# Nanobody mutations at the surface of YgiN

Target, the quinol monooxygenase YgiN from Actinomycetota: MHVMIRSKVGAEHVERSLELLREVYAELDRVRPERLRYASYQLDDKVTFVAFAEMDGPEVLRPLEAFQRYRAALDEFCEDPPELTMLDEVGSYGFR

Starting nanobody: EVQLVESGGGLVQAGGSLRLSCVASGIDISNRLMAWYRQPPGNERDWVATILKESTKYADSVKGRFTVSRDNAKNTLYLQMNSLEPEDTATYYCWDYKADIWGQGTLVTVSS

Structure prediction before any mutation:
């Protein structure tokens, strides 16, 4: 399954959000989950983040402690809850 | 406190149908990422289906036979299982992604 996550954080939370994301990618580099692809992007407004996840099912995310801390922090950092949208893949290039 | 309670499991013959229910309390399920998993005897828990708003995704092994849905007024998640096969024998669990909680499970046994 493919999921897009859109998060808009308060400007005062941007630096902390980036710190938590760095911890997420350090965890992913260490754990190297076989059935997860994950990418994160910050938009030009600096406060909006878009992430893409490809996985068989969402259970791959459960044991990722840094990911769970980041996700929990977004509940405080976002005025509106993060928006999750399931996607159908049309194609990809160079993202492997 | 968030709770999920599965029900509707039982013994069914191959080719039969069952509908599982997962009643939630302590959360409003209407916009949450929720999933069904199953654990076959002696095996690990396998992903079955995911629902988020109106979108659904299924494991290849259940596509076209199983349907996940929810009734927001009853705060209940459903799994409609049709054309059941002996390989569908498992304990079925509902799961809420955000709270990271499971129900107690409901046993489905499919006999030949």
């Amino acid at each position: 399954m493919h999921v897009m996550i859109r998060s808009k954080v308060g400007a005062e939370h941007v630096e902390r959000s980036l710190e938590l994301l760095r911890e997420v990618y350090a965890e992913l580099d260490r754990v190297r989950p076989e059935r997860l692809r994950y990418a994160s992007y910050q938009l030009d407004d600096k406060v909006t983040f878009v992430a893409f996840a490809e996985m068989d099912g969402p259970e791959v995310l459960r044991p990722l402690e840094a990911f769970q801390r980041y996700r929990a922090a977004l509940d405080e950092f976002c005025e509106d809850p993060p928006e999750l949208t399931m996607l159908d893949e049309v194609g990809s290039y160079g993202f492997r | 406190e968030v709770q999920l309670v599965e029900s509707g499991g039982g013994l069914v013959q191959a080719g039969g149908s069952l509908r599982l229910s997962c009643v939630a309390s302590g959360i409003d399920i209407s916009n949450r990422l929720m999933a069904w998993y199953r654990q076959p005897p002696g095996n690990e828990r396998d992903w079955v289906a995911t629902i988020l708003k109106e979108s659904t995704k299924y494991a290849d092994s259940v596509k076209g036979r199983f349907t996940v849905s929810r009734d927001n007024a009853k705060n209940t998640l459903y799994l409609q299982m049709n054309s059941l096969e002996p390989e569908d024998t498992a304990t079925y669990y509902c799961w809420d992604y955000k709270a990271d909680i499971w129900g107690q499970g409901t046993l489905v046994t499919v006999s030949s």

The site on the target combined helical residues (Pro58, Glu59, Arg62, Arg71, Asp75), strand residues (Met1, Asp56, Leu84, Thr85, Met86) and loop residues (Gly57, Leu87, Asp88). The nanobody met it with all three CDR loops and part of its framework. Residues are numbered sequentially along each chain, not by an antibody scheme.

All structures and outcomes here were computed, and none was tested experimentally. Each round mutated the parent sequence, meaning the best design up to that point, and was judged against it.

## Round 1: I51L + Y97G + K98R

In CDR2, Ile51 only grazed the target's Met86. In CDR3, Tyr97 packed against the target's Leu61 and Arg71, Lys98 formed a salt bridge with its Asp75, and both hydrogen-bonded to its Arg71 through their backbones. The variant was predicted to bind worse. Arg98 preserved lysine's contacts, but Leu51 made no steady contact, Gly97 kept only the backbone bond, and the binder's Trp95 left the target's Arg62. Lost packing was a plausible cause.

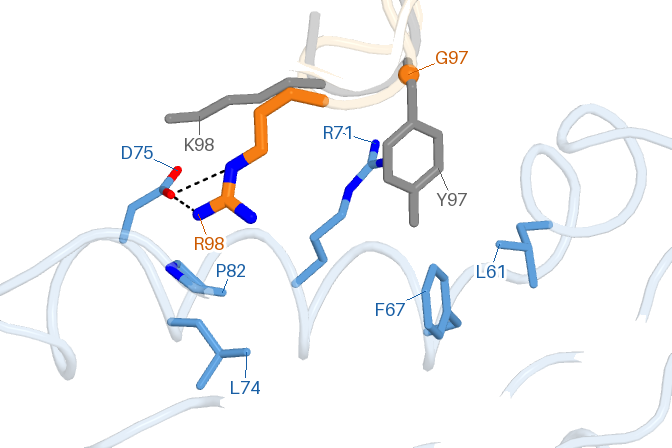
K98R and Y97G near the target's Leu61, Arg71 and Asp75, with old side chains gray, new ones orange and target residues blue. These views use one predicted model apiece and draw its polar contacts as dashes; some don't hold up in repeat predictions, and the text doesn't count them.

## Round 2: L52S + Y97F + K98Q

Leu52 in CDR2 lay against the target's Leu84, Thr85 and Met86, while Tyr97 and Lys98 held its Arg71 and Asp75. This was a poorer predicted binder, with no reliable placement on the target. Serine shed hydrophobic surface and glutamine shed a charge, either of which could have mattered.

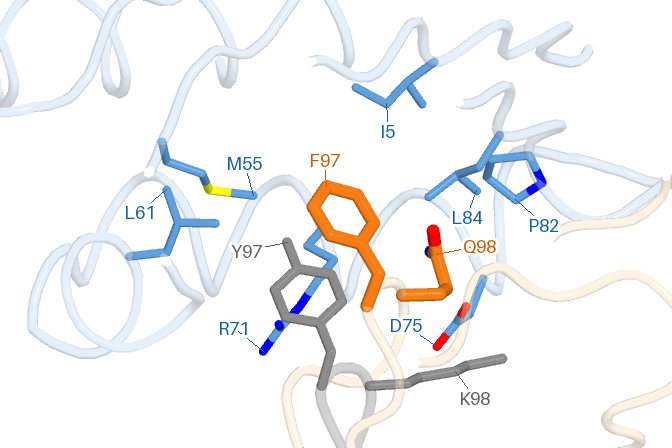
Y97F and K98Q with the target's Leu61, Arg71 and Asp75.

## Round 3: L33F + L52Y

Leu33 in CDR1 rested on the target's Pro58, and Leu52 on its Leu84 to Met86 strand. Together the mutations were predicted to diminish binding. The complex could not be modelled confidently, perhaps because two rigid rings fitted poorly where leucines had been.

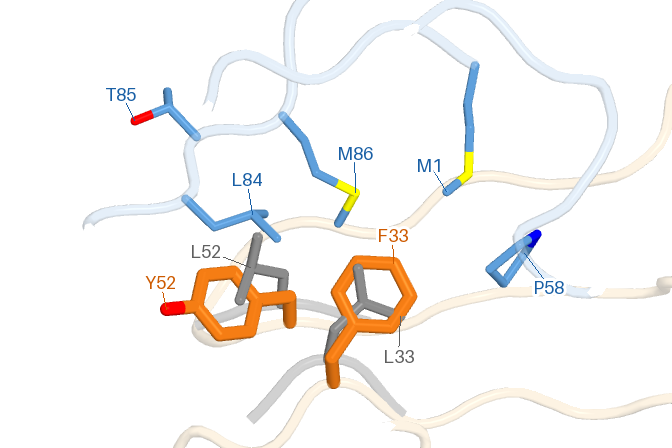
L33F and L52Y with the target's Pro58, Leu84 and Met86.

## Round 4: K53R + Y97L

Lys53 in CDR2 brushed the target's Glu83 and Leu84, and Tyr97 packed on its Leu61 and Arg71. Predicted binding was essentially unchanged, so the parent stayed. Arg53 gained a hydrogen bond to the target's Leu84 backbone, while Leu97 lost the packing but kept its backbone bond. Gain and loss may have cancelled.

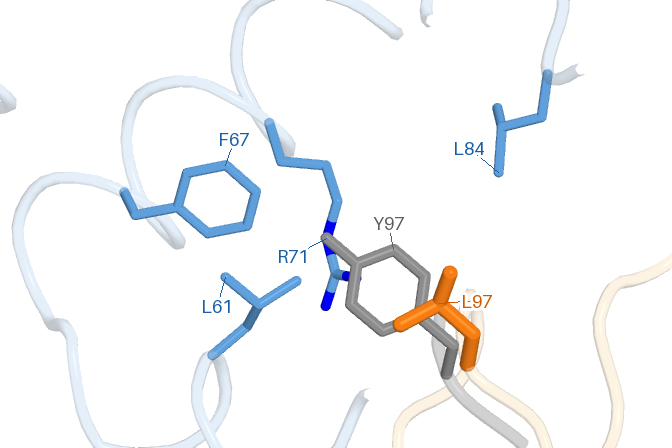
Y97L with the target's Leu61, Phe67 and Arg71.

## Round 5: L33M + S55R

Leu33 touched only the target's Pro58, and Ser55 in CDR2 only its Met86. The pair was predicted to boost binding and became the parent sequence. Met33 reached the target's Met1, Val3, Pro58 and Leu84, as a flexible, nonpolar chain can on an uneven hydrophobic patch. Arg55 added a hydrogen bond to the target's Met86 backbone and a salt bridge to its Asp88, and Lys53 now bonded to its Leu84 backbone. Either mutation could have supplied the gain.

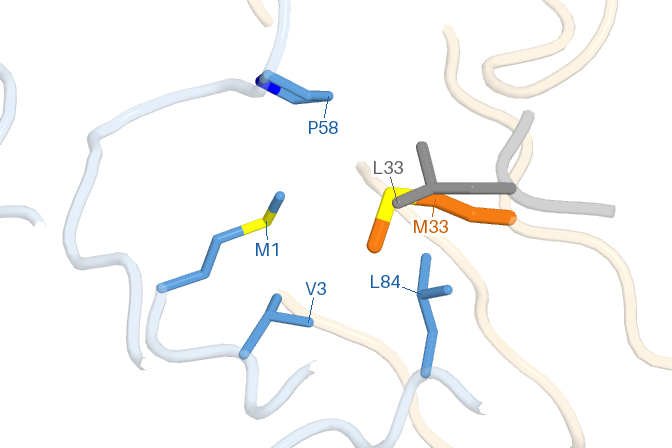
L33M with the target's Met1, Val3, Pro58 and Leu84.

## Round 6: T50M + L52V + D100E

Thr50 in CDR2 packed on the target's Met1 and Met86, Leu52 covered the strand, and Asp100 in CDR3 paired with the target's Arg62. The result was a far poorer predicted binder, without a dependable pose. All three mutations altered side-chain length, which may have spoiled a close fit.

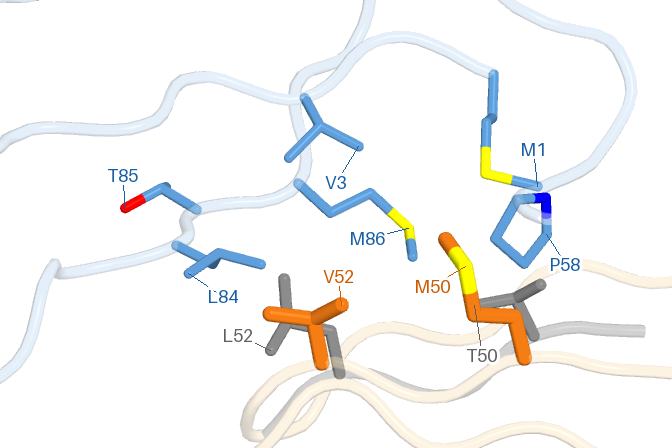
T50M and L52V with the target's Met1, Leu84 and Met86.

## Round 7: M33N + K53F

Met33 covered the target's hydrophobic patch, and Lys53 engaged its Glu83 side chain and Leu84 backbone. The variant was predicted to bind much worse, and its position was uncertain. Polar asparagine probably suited the patch badly, and phenylalanine could offer neither a charge nor a side-chain hydrogen bond.

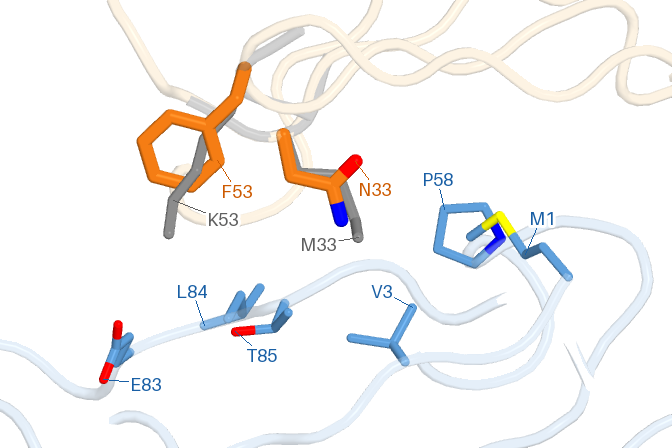
M33N and K53F laid onto the parent's pose, near the target's Pro58, Glu83 and Leu84.

## Round 8: R55E + K57E

In CDR2, Arg55 and Lys57 both packed on the target's Met86 and formed salt bridges with its Asp88. Reversing their charges was predicted to diminish binding. The glutamates still packed, but both bridges vanished and Glu57 sat near the like-charged Asp88, suggesting repulsion.

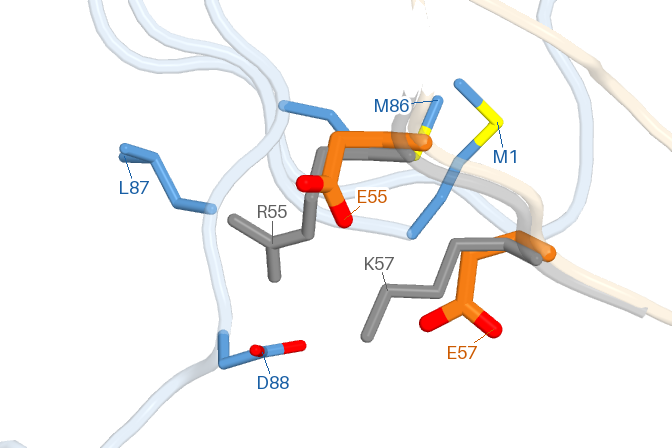
K57E and R55E with the target's Met1, Met86 and Asp88.

## Round 9: L52Y + T56I + D100N

Leu52 lay on the target's strand, Thr56 in CDR2 scarcely met its Met86, and Asp100 paired with its Arg62. This combination was a much poorer predicted binder. No trustworthy pose emerged, so bulk at 52 and the lost charge at 100 remained only suspects.

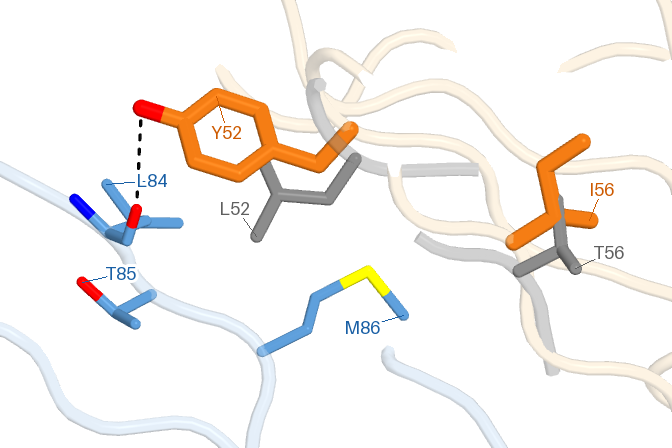
L52Y and T56I with the target's Leu84, Thr85 and Met86.

## Round 10: T50A + Y97H

Thr50 touched the target's Met1 and Met86, and in this parent Tyr97 packed on its Leu61, Arg71 and Leu84. The variant was predicted to bind worse. Ala50 reached only Met1, and His97 traded its packing for another hydrogen bond to Arg71. That bond apparently did not repay the lost nonpolar contact.

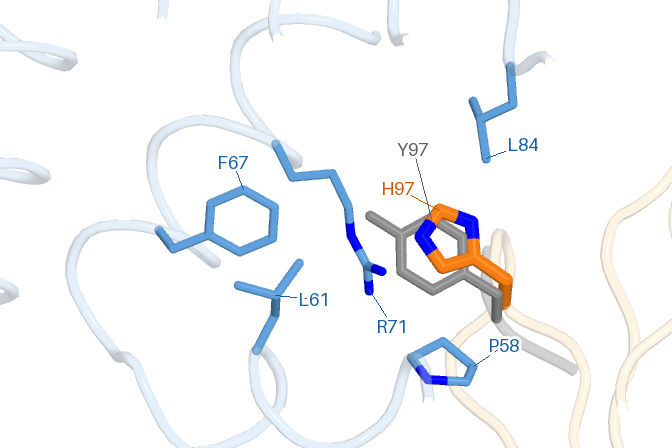
Y97H with the target's Leu61, Arg71 and Leu84.

## Round 11: T50I + K53E + Y97R

Thr50 sat against the target's two methionines, Lys53 paired with its Glu83, and Tyr97 leaned on its Arg71. These mutations were predicted to diminish binding sharply, leaving the docking unresolved. Like charges may have been responsible, with Glu53 facing the target's Glu83 and Arg97 its Arg71.

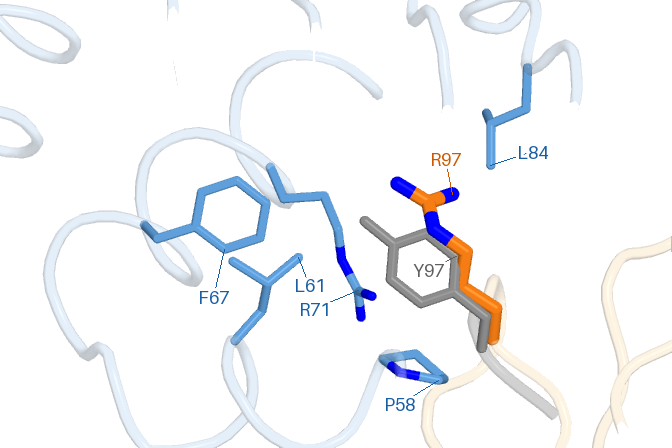
Y97R with the target's Leu61, Arg71 and Leu84.

## Round 12: T50S + K53R + K98D

Thr50 and Lys53 made the same contacts as before, while Lys98 in this parent only skimmed the target's Arg71, Asp75 and Pro81. The variant was predicted to bind far worse. Ser50 hardly reached the methionines, Arg53 kept the backbone bond but not the Glu83 bridge, and Asp98 merely grazed Arg71. The binder's Arg55, Lys57 and Trp95 also lost contacts, suggesting a broad loosening.

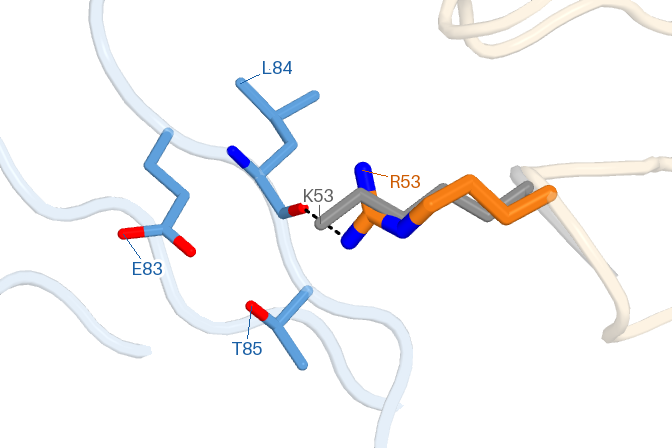
K53R with the target's Glu83, Leu84 and Thr85.

## Round 13: Y97Q + D100E

Tyr97 packed on the target's Leu61, Arg71 and Leu84, and Asp100 bridged to its Arg62. A poorer predicted binder resulted. Gln97 made only glancing contact, the longer Glu100 switched to the target's Arg71, and the binder's Trp95 lost Arg62. Keeping the charge was apparently not enough to keep the arrangement.

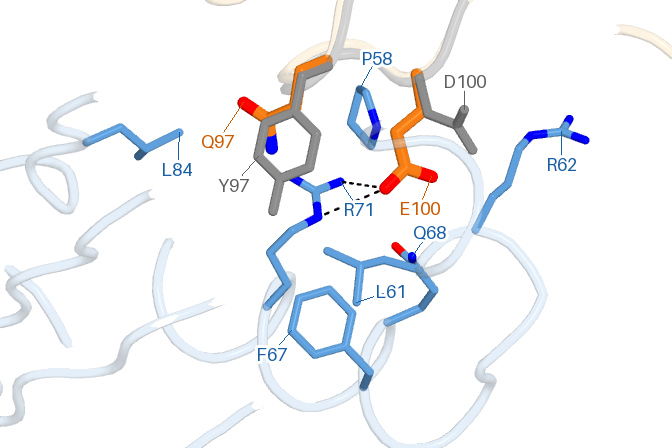
Y97Q and D100E with the target's Leu61, Arg62 and Arg71.

## Round 14: T50I + K57M

Thr50 and Lys57 both packed on the target's Met1 and Met86, and Lys57 also paired with its Asp88. The changes were predicted to diminish binding. Ile50 exchanged the target's Met86 for Pro58, and the binder's Asp46 came near the target's like-charged Glu59. Met57 kept the packing without the salt bridge, hinting that charge mattered there.

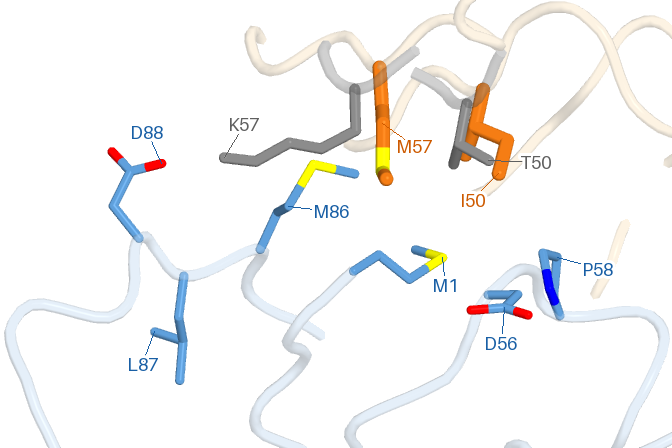
K57M and T50I with the target's Met1, Pro58, Met86 and Asp88.

## Round 15: L52K + Y97L

Leu52 covered the target's Leu84 to Met86 strand, and Tyr97 met its Leu61, Arg71 and Leu84. The variant was a far poorer predicted binder and could not be placed with confidence. Since Leu97 had been tolerated in round 4, in another setting, a charged lysine on the largely nonpolar strand was the likelier cause.

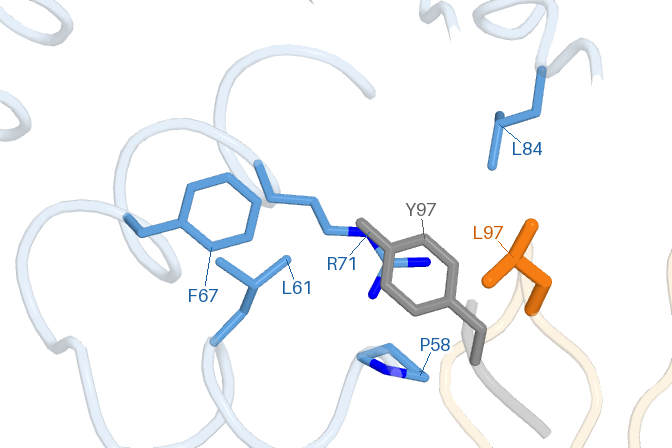
Y97L with the target's Leu61, Arg71 and Leu84.

## Round 16: T50S + R55Q + D100V

Thr50 touched the target's Met1 and Met86, Arg55 bridged to its Asp88, and Asp100 to its Arg62. This variant was predicted to bind worse. Ser50 retained only Met1, Gln55 kept its Met86 contacts, and Val100 bonded to Arg62 through its backbone. Both salt bridges were gone and the binder's Tyr37 lost a hydrogen bond to the target's Glu59, so the cost may have been shared.

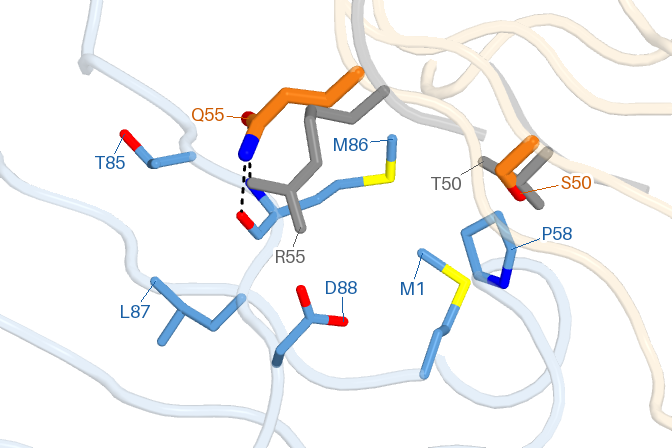
R55Q and T50S with the target's Met1, Met86 and Asp88.

## Round 17: K53N + E54G + K57R

In CDR2, Lys53 engaged the target's Glu83 and Leu84, Glu54 had no steady partner, and Lys57 met its Met1, Met86 and Asp88. The new sequence was a better predicted binder and became the parent. Asn53 kept only the bond to the Leu84 backbone, and Gly54 made no steady contact. Arg57 preserved lysine's contacts and added a hydrogen bond to the target's Leu87 backbone, although Arg55 lost its bond to Met86. Arginine's extra hydrogen-bond donors may have helped, but its share was not isolated.

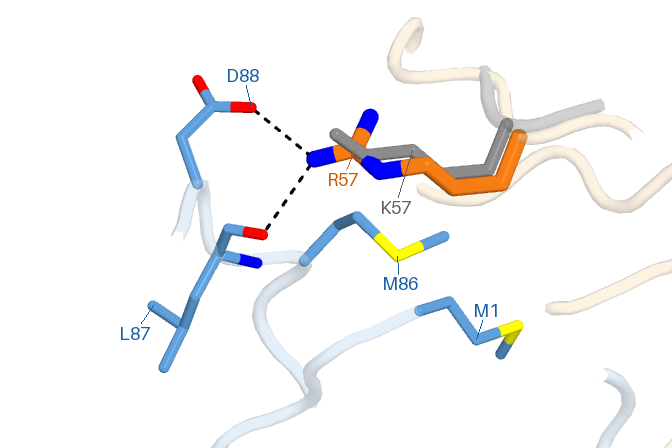
K57R with the target's Met1, Met86, Leu87 and Asp88.

## Round 18: R55S + Y97V

Arg55 packed on the target's Met86 and paired with its Asp88, while Tyr97 contacted its Arg71 and Leu84. The pair was predicted to boost binding and was kept. Ser55 still touched Met86, and Val97 packed on the target's Pro58 instead. The binder's Trp47, Thr50 and Trp95 gained packing, while Met33, Leu52 and Asn53 each lost a contact. Compact valine may have let the nanobody settle differently, though these exchanges did not clearly explain the gain.

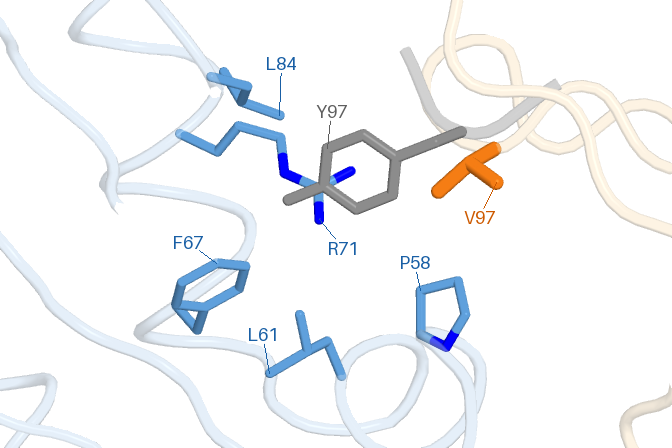
Y97V with the target's Pro58, Leu61 and Arg71.

## The best design and what the target favors

The best design came from round 18: EVQLVESGGGLVQAGGSLRLSCVASGIDISNRMMAWYRQPPGNERDWVATILNGSTRYADSVKGRFTVSRDNAKNTLYLQMNSLEPEDTATYYCWDVKADIWGQGTLVTVSS

It carried L33M + K53N + E54G + K57R + Y97V, with position 55 back at serine. It was predicted to bind far better than the starting nanobody, although its modelled interface was only moderately confident.

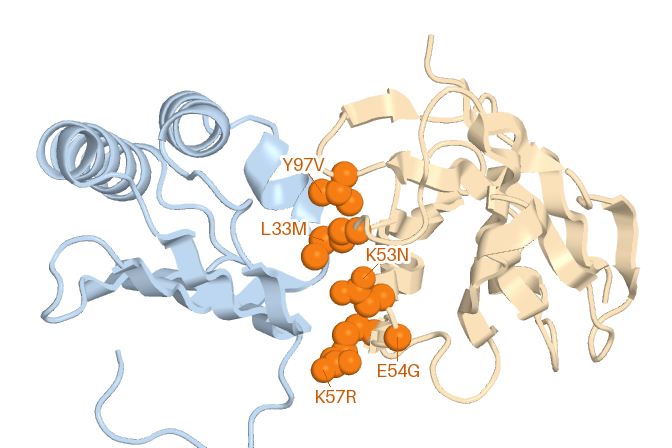
The final complex, with the target pale blue, the binder pale orange and side chains that differ from the start as orange spheres.

The predictions favored close packing on the target's Met1, Pro58, Leu84 and Met86, supplied by flexible Met33, compact Thr50 and Val97, and aliphatic Leu52. Every variant that replaced Thr50 or Leu52 fared worse, though always alongside other mutations. The binder's Tyr37, Trp47 and Trp95, never varied, completed the contact around the target's Asp56 to Arg62.

Around that core, the predictions favored complementary charges: the binder's Arg57 for the target's Asp88, Lys98 for its Asp75, and the short Asp100 for its Arg62. Positive charges at binder positions 53 and 55, and a ring at 97, were dispensable.

The predictions argued against aromatic or polar replacements at binder positions 33 and 52, polar side chains at 97, acids facing the target's Glu83, Asp75 or Asp88, and removing the charge at 57 or 100.